# Shaping a nanobody against a Variovorax response regulator

The target is a response regulator from an unclassified Variovorax, and the sequence used may be just one domain of it.

Target sequence: MNRATFVVEDIQVIRDELMPSMVELANARLVGFADNEADAVDWFHDHANVWDDAVIDLFYPHGTGLGVLAALVGRSFDQRAIVLTNYCTESMRARCSALGADAIFDKSTQLDGFFAYLRRTVR

Starting nanobody: QVQLQESGGGLVQPGGSLRLSCSASGSTSGIDVSGWYRQALGKQRELVANINNAGGTRYIDSVKGRFTISRDNAKNMVYLQMNSLKPEDTAVYFCNAFDTRRYSEDDDGLYWGQGTQVTVSS

Co-folded model of the target and the binder:
Amino acid sequence: MNRATFVVEDIQVIRDELMPSMVELANARLVGFADNEADAVDWFHDHANVWDDAVIDLFYPHGTGLGVLAALVGRSFDQRAIVLTNYCTESMRARCSALGADAIFDKSTQLDGFFAYLRRTVR
Amino acid sequence: QVQLQESGGGLVQPGGSLRLSCSASGSTSGIDVSGWYRQALGKQRELVANINNAGGTRYIDSVKGRFTISRDNAKNMVYLQMNSLKPEDTAVYFCNAFDTRRYSEDDDGLYWGQGTQVTVSS
Repeated sequence: MNRATFVVEDIQVIRDELMPSMVELANARLVGFADNEADAVDWFHDHANVWDDAVIDLFYPHGTGLGVLAALVGRSFDQRAIVLTNYCTESMRARCSALGADAIFDKSTQLDGFFAYLRRTVR
Repeated sequence: QVQLQESGGGLVQPGGSLRLSCSASGSTSGIDVSGWYRQALGKQRELVANINNAGGTRYIDSVKGRFTISRDNAKNMVYLQMNSLKPEDTAVYFCNAFDTRRYSEDDDGLYWGQGTQVTVSS
């Protein structure tokens, strides 16, 4: 069963490479994207039961992925909040974990792990 | 900066209840997630529960149905009601608070209390 996946990523070139790869390598069913925190938070507020995976980058020109994670604290048991970002320090991992992220991956060193995690159909 | 102070820990028999309190002071208006963590002797600190400004909550499986996190915004308080306590719940309990809009070299927006001991023994 393809998991409904929403992407929060502000850079179009990265979206254009990442989103087809998520379909091809992880069998994701893309249900949309947002390029900023406010639009992402609004989307999740309006679509609480129609997504399975949220793939979240942390840094935007206005707003952060940390604010998106905070908005997702009350998500259902079967919904995963997955961080995928370029700057995945120990401090950032601790902050994402404190906000309830299910997994955290570095785009530059951990893409294979990210796709493997995303492919898992069991929560 | 935000300062957090836990209270309400103690010694209790199995099956008993405790209510932990966390008071927040300082620059608290930007806090958007609060939580409780615990650390048993010789183990890593683990999440117990957290709560966001919209009232959304998460709990670890071992405490679901027994523990309830809540908040009182007027008092800048976060609570953890712990019922049906078991010996494996014995730990130091820490509250935390997170202001996701604060991030600098000197203030990463993640604040911790000093901890309060909970001991469940017969």

The site is mostly helical, including target L66 to V73 and S91 to L99, with neighbouring loops that carry G74, R75 and G100. Residues are numbered sequentially along each chain, without an antibody numbering scheme.

All structures and binding effects here are computed predictions, and none was measured in a laboratory. Each variant is built on, and compared with, the best design so far, called the incumbent.

## CDR1 and CDR2 beside target V73

What does V33→L do in the binder's CDR1?

Result: It underperforms in silico. Valine rests against target A70, V73 and L99, while leucine keeps only V73 and L99. Contacts shift elsewhere too: binder D108 gains a salt bridge to target R95, and binder R58 loses one to target D102. The longer side chain probably fits this shallow patch less well.

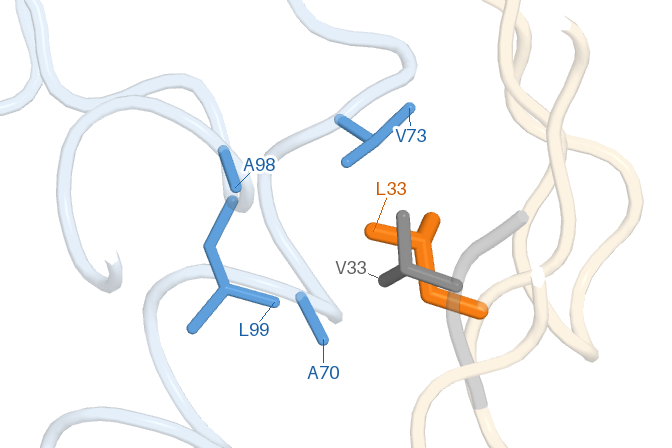
V33→L near target A70, V73, A98 and L99, with the old side chain gray, the new one orange and target residues blue. Each close-up shows one of several predicted models, with close polar atoms joined by dashes; the text goes by what most predictions agree on, which may be fewer bonds.

How does I51→L fare in CDR2?

Result: It ties with the incumbent, which stays. Both isomers only graze target V73, so their shape probably matters little to the interface.

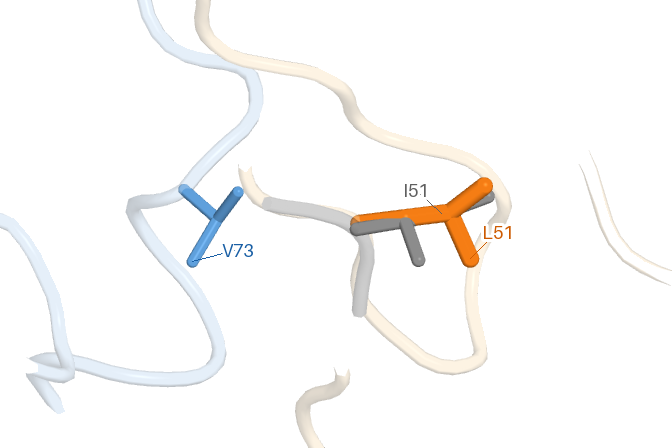
I51→L beside target V73.

What happens next door with N52→L?

Result: The variant underperforms by a wide margin. Asparagine hydrogen-bonds to the backbone of target A70 and leans on V73. With leucine, no reliable binding arrangement is predicted. Leucine is similar in size but has no polar group, which suggests that the hydrogen bond matters.

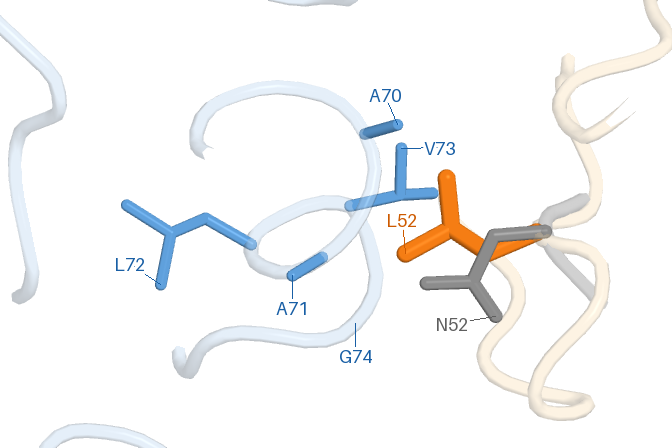
N52→L, laid onto the earlier pose, with target A70 to G74.

## CDR3 and CDR2 around target R95 to L99

What comes of pairing D99→N with Y103→Q in CDR3?

Result: The pair outperforms in silico and is carried forward. Binder position 99 has no lasting target contact before or after. Tyrosine 103 only brushed target M92 and R95, whereas the flexible glutamine settles against R95. Either that contact or the removal of a negative charge could help, and neither edit can be credited alone.

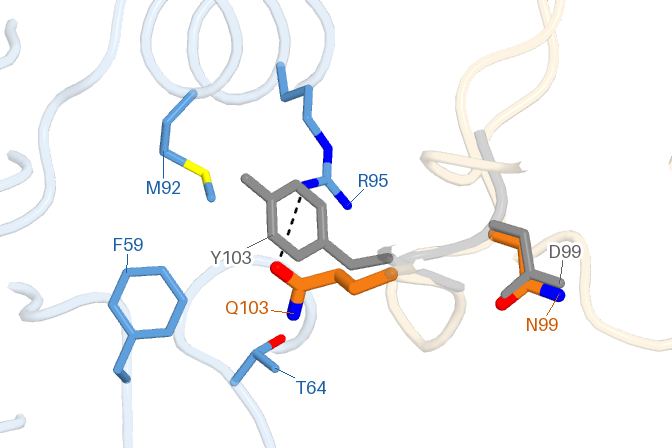
D99→N and Y103→Q with target F59, T64, M92 and R95.

How does CDR2 respond to N50→Y?

Result: This variant falls far behind the incumbent. Asparagine hydrogen-bonds to the backbone of target A98. Tyrosine instead presses on target V73, L99 and G100, and binder Y37 loses its own bond to the A98 backbone. The ring may be too bulky for this space.

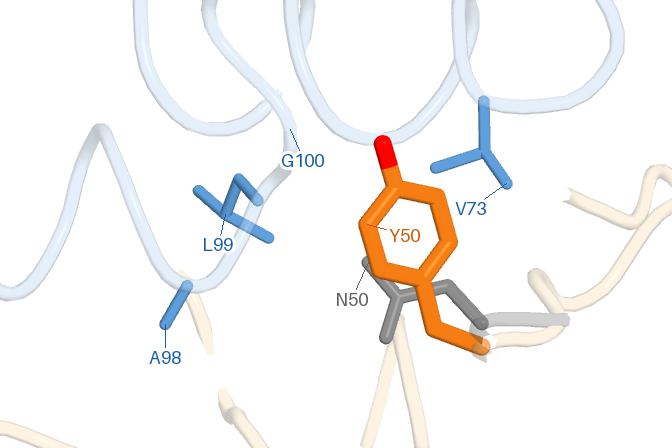
N50→Y among target V73, A98, L99 and G100.

What follows from shortening the CDR3 glutamine with Q103→N?

Result: Performance is about level, and glutamine stays. Asparagine trades side-chain packing for a hydrogen bond to target R95, so either amide seems acceptable.

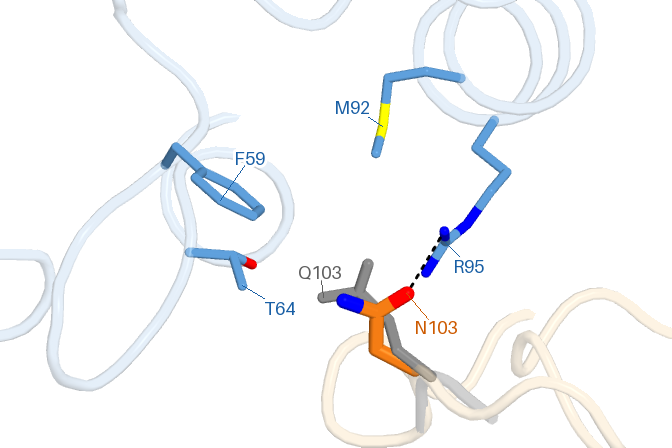
Q103→N with target F59, T64, M92 and R95.

## CDR2 near target G74

What is the effect of G56→T?

Result: It underperforms badly in silico. Glycine only skims target V73 and G74. Threonine makes firmer contact with G74, but binder R58 loses its hydrogen bond to the backbone of target R75. A side chain that branches so close to the backbone may distort this turn.

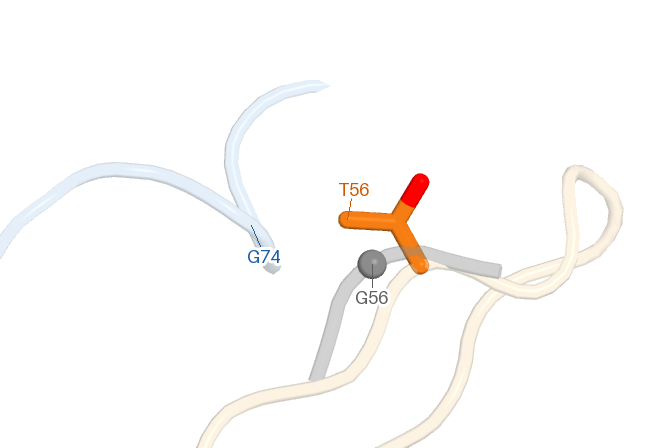
G56→T beside target G74.

And the neighbouring edit, T57→K?

Result: Little changes, so the incumbent stands. Both residues lie at the fringe of target V73 and G74, and the added charge finds no partner.

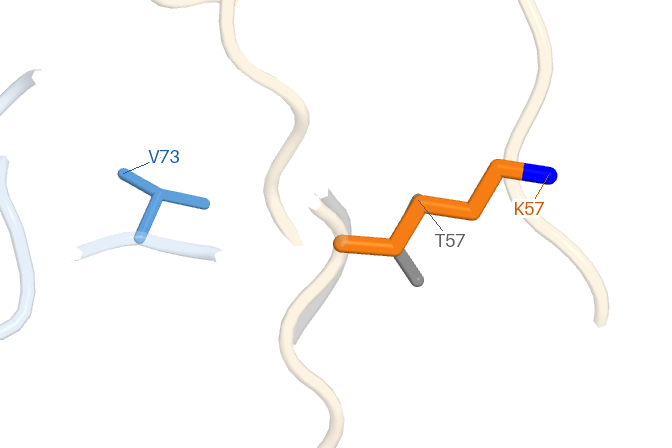
T57→K beside target V73.

## CDR2 and CDR3 over the helical patch

How does N50→Y behave together with the CDR3 edit F98→W?

Result: The combination underperforms heavily. In the incumbent, binder N50 bonds to the backbone of target A98, and binder F98 covers target R95, A98 and L99. With both enlarged, the prediction finds no dependable pose. Tyrosine was already costly alone, so the effect of tryptophan remains unknown.

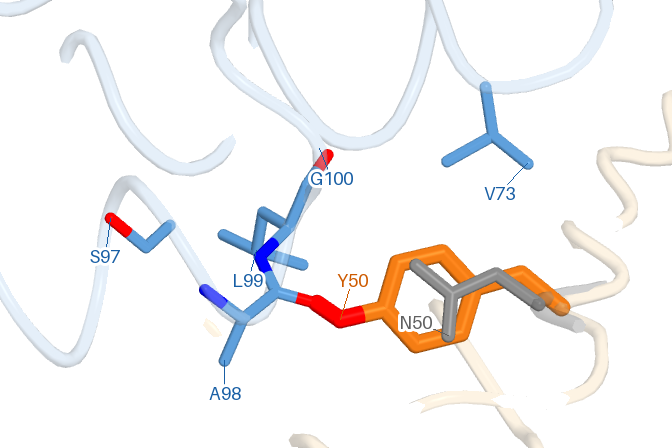
N50→Y with target V73 and S97 to G100.

What about N50→L?

Result: Leucine outperforms the incumbent and is kept. It gives up the hydrogen bond to target A98 and nestles against L99. That bond is evidently dispensable, which makes bulk the likelier problem with tyrosine. A medium aliphatic side chain appears to suit this nonpolar surface.

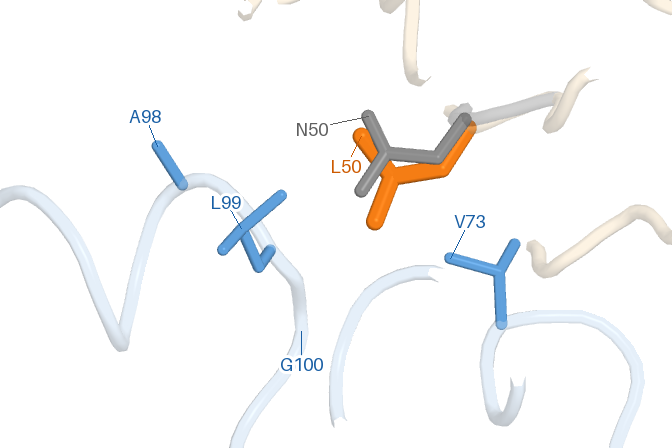
N50→L among target V73, A98, L99 and G100.

Where does N52→T leave the design?

Result: It lands far below the incumbent. Threonine still touches target V73 but lacks the bond to the A70 backbone, and binder T100 loses contact with target G67. Polarity alone seems insufficient, perhaps because the hydroxyl cannot reach as far as the amide.

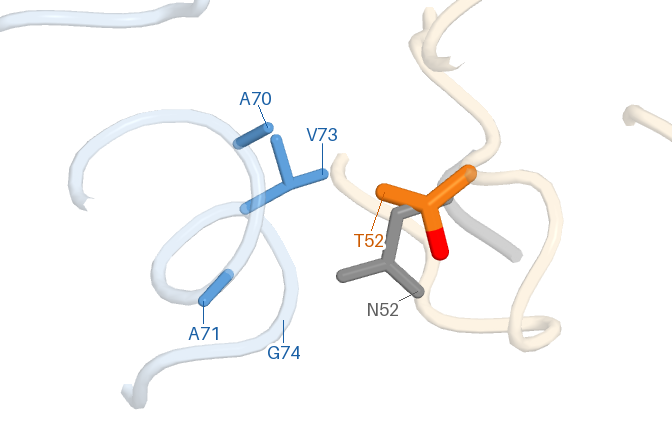
N52→T with target A70, A71, V73 and G74.

What does T100→P do in CDR3?

Result: It underperforms in silico. Threonine sits against target L66, G67 and L99, and proline lets go of L99. Its ring also constrains the backbone, which may add to the cost.

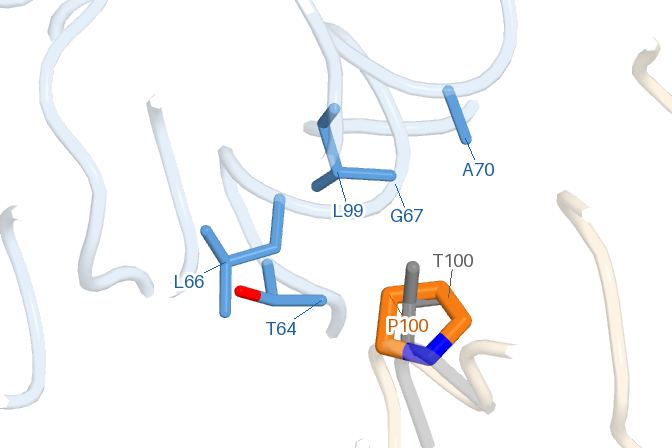
T100→P with target T64, L66, G67, A70 and L99.

How does T100→N compare?

Result: It also trails the incumbent. Asparagine merely brushes target E37, T64 and G67, and binder R101 loses its salt bridge to E37. Binder L50 and F98 pick up contacts with target A98 and L66 respectively, without making up the difference. Threonine's compact, partly nonpolar shape probably fits better.

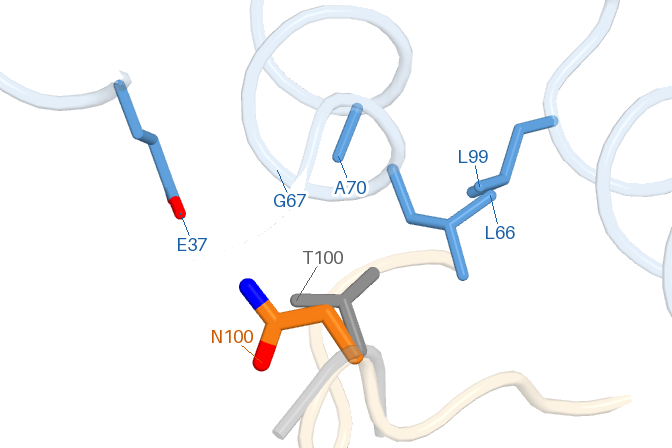
T100→N with target E37, L66, G67, A70 and L99.

Back in the CDR2 turn, what comes of G56→N?

Result: The variant roughly matches the incumbent and is not adopted. Asparagine skims target V73 and G74 as glycine does, while binder Q103 gains a hydrogen bond to target R95. Asparagine tolerates glycine-like backbone angles better than threonine does, which may explain their different outcomes.

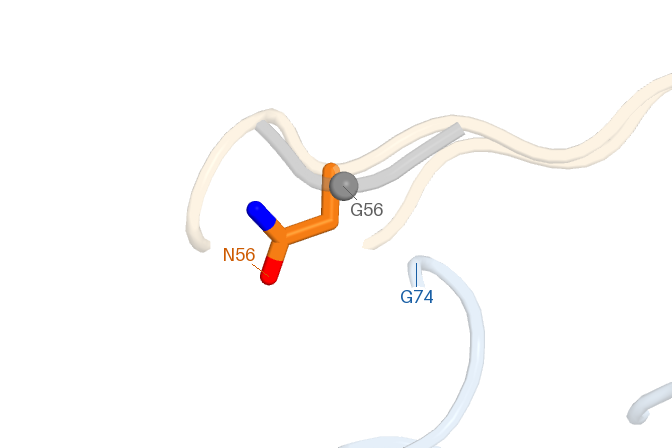
G56→N beside target G74.

What happens with N52→W?

Result: It underperforms sharply. Tryptophan lies against target A70 and A71 without the backbone hydrogen bond, and the nanobody shifts. New contacts form, but binder V33 leaves target A70 and L99, and binder R58 loses its bond to target R75. Like leucine and threonine, the ring seems unable to replace the amide's anchoring role.

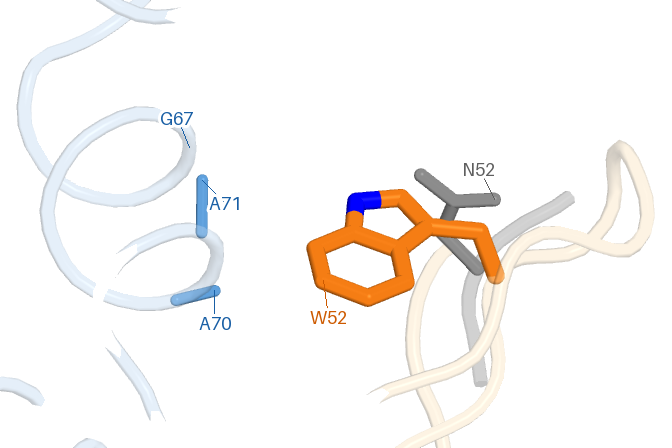
N52→W, with the old binder laid onto the new pose, near target G67, A70 and A71.

How does L50→I fare?

Result: It is a draw, and leucine remains. Isoleucine keeps target L99 and adds V73, while binder T100 loses target G67. Either aliphatic shape appears to fit.

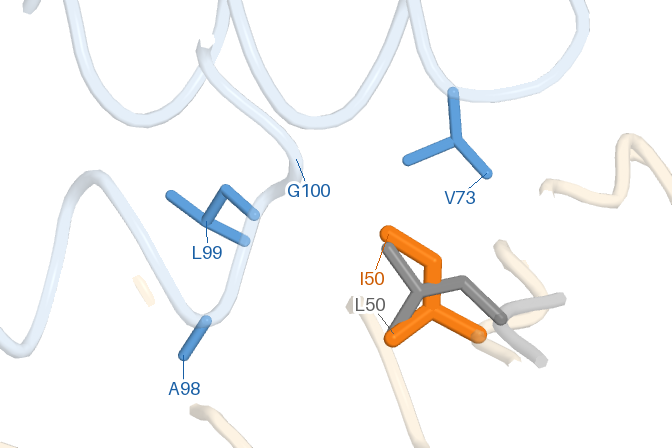
L50→I among target V73, A98, L99 and G100.

What is the effect of F98→V in CDR3?

Result: It outperforms in silico and becomes the incumbent. Phenylalanine lay against target R95 and L99, whereas valine meets A98 and L99. Binder R102 gains a backbone hydrogen bond to target R95, and binder L110 reaches target A94, though binder L50 loses L99. Removing the ring may let CDR3 settle closer to the helix.

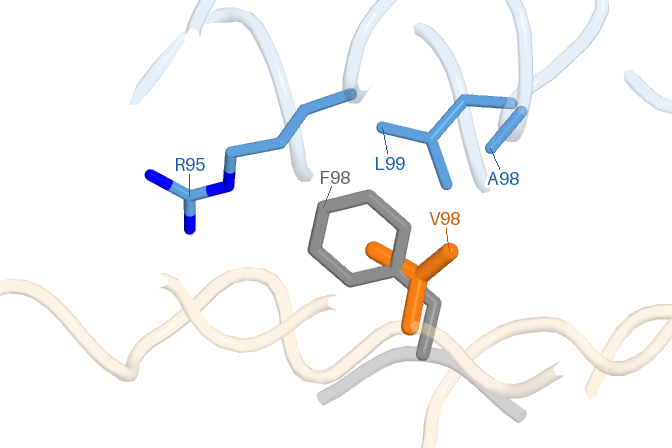
F98→V with target R95, A98 and L99.

## The whole interface

The best design carries N50→L, F98→V, D99→N and Y103→Q. It far outperforms the starting nanobody in silico, and its interface is predicted with confidence.

Final nanobody: QVQLQESGGGLVQPGGSLRLSCSASGSTSGIDVSGWYRQALGKQRELVALINNAGGTRYIDSVKGRFTISRDNAKNMVYLQMNSLKPEDTAVYFCNAVNTRRQSEDDDGLYWGQGTQVTVSS

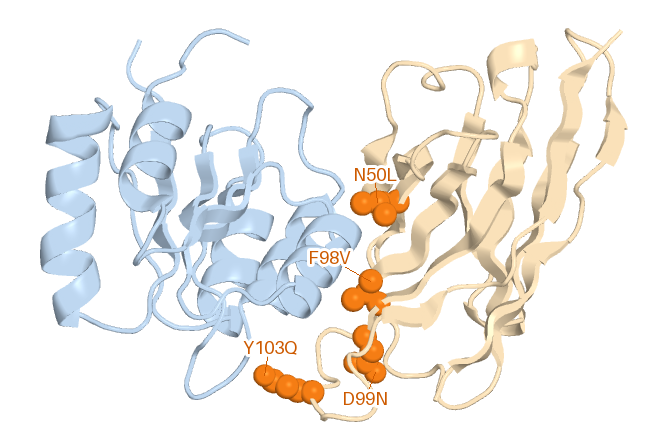
The final complex, with the target pale blue, the binder pale orange and side chains that differ from the start as orange spheres.

The predictions favor compact side chains over the nonpolar patch formed by target L66, A70, V73, A98 and L99. On the binder, that means valine at 33 and 98, threonine at 100, and leucine or isoleucine at 50, although L50 has no steady contact in the final model. They strongly favor binder N52, whose amide bonds to the backbone of target A70.

Polar contacts surround this core. Binder R58 bonds to the backbone of target R75, binder R101 pairs with target E37, and binder D108 bonds to target S91. The backbone at binder N99, R102 and D108 engages target R95, with binder L110 resting alongside. These residues are supported by modelled contacts, as none was edited alone.

The predictions tolerate the edits tried at binder positions 51 and 57, asparagine at 56, and either amide at 103. They disfavor replacing N52, as well as leucine at 33, tyrosine at 50, threonine at 56, and proline or asparagine at 100.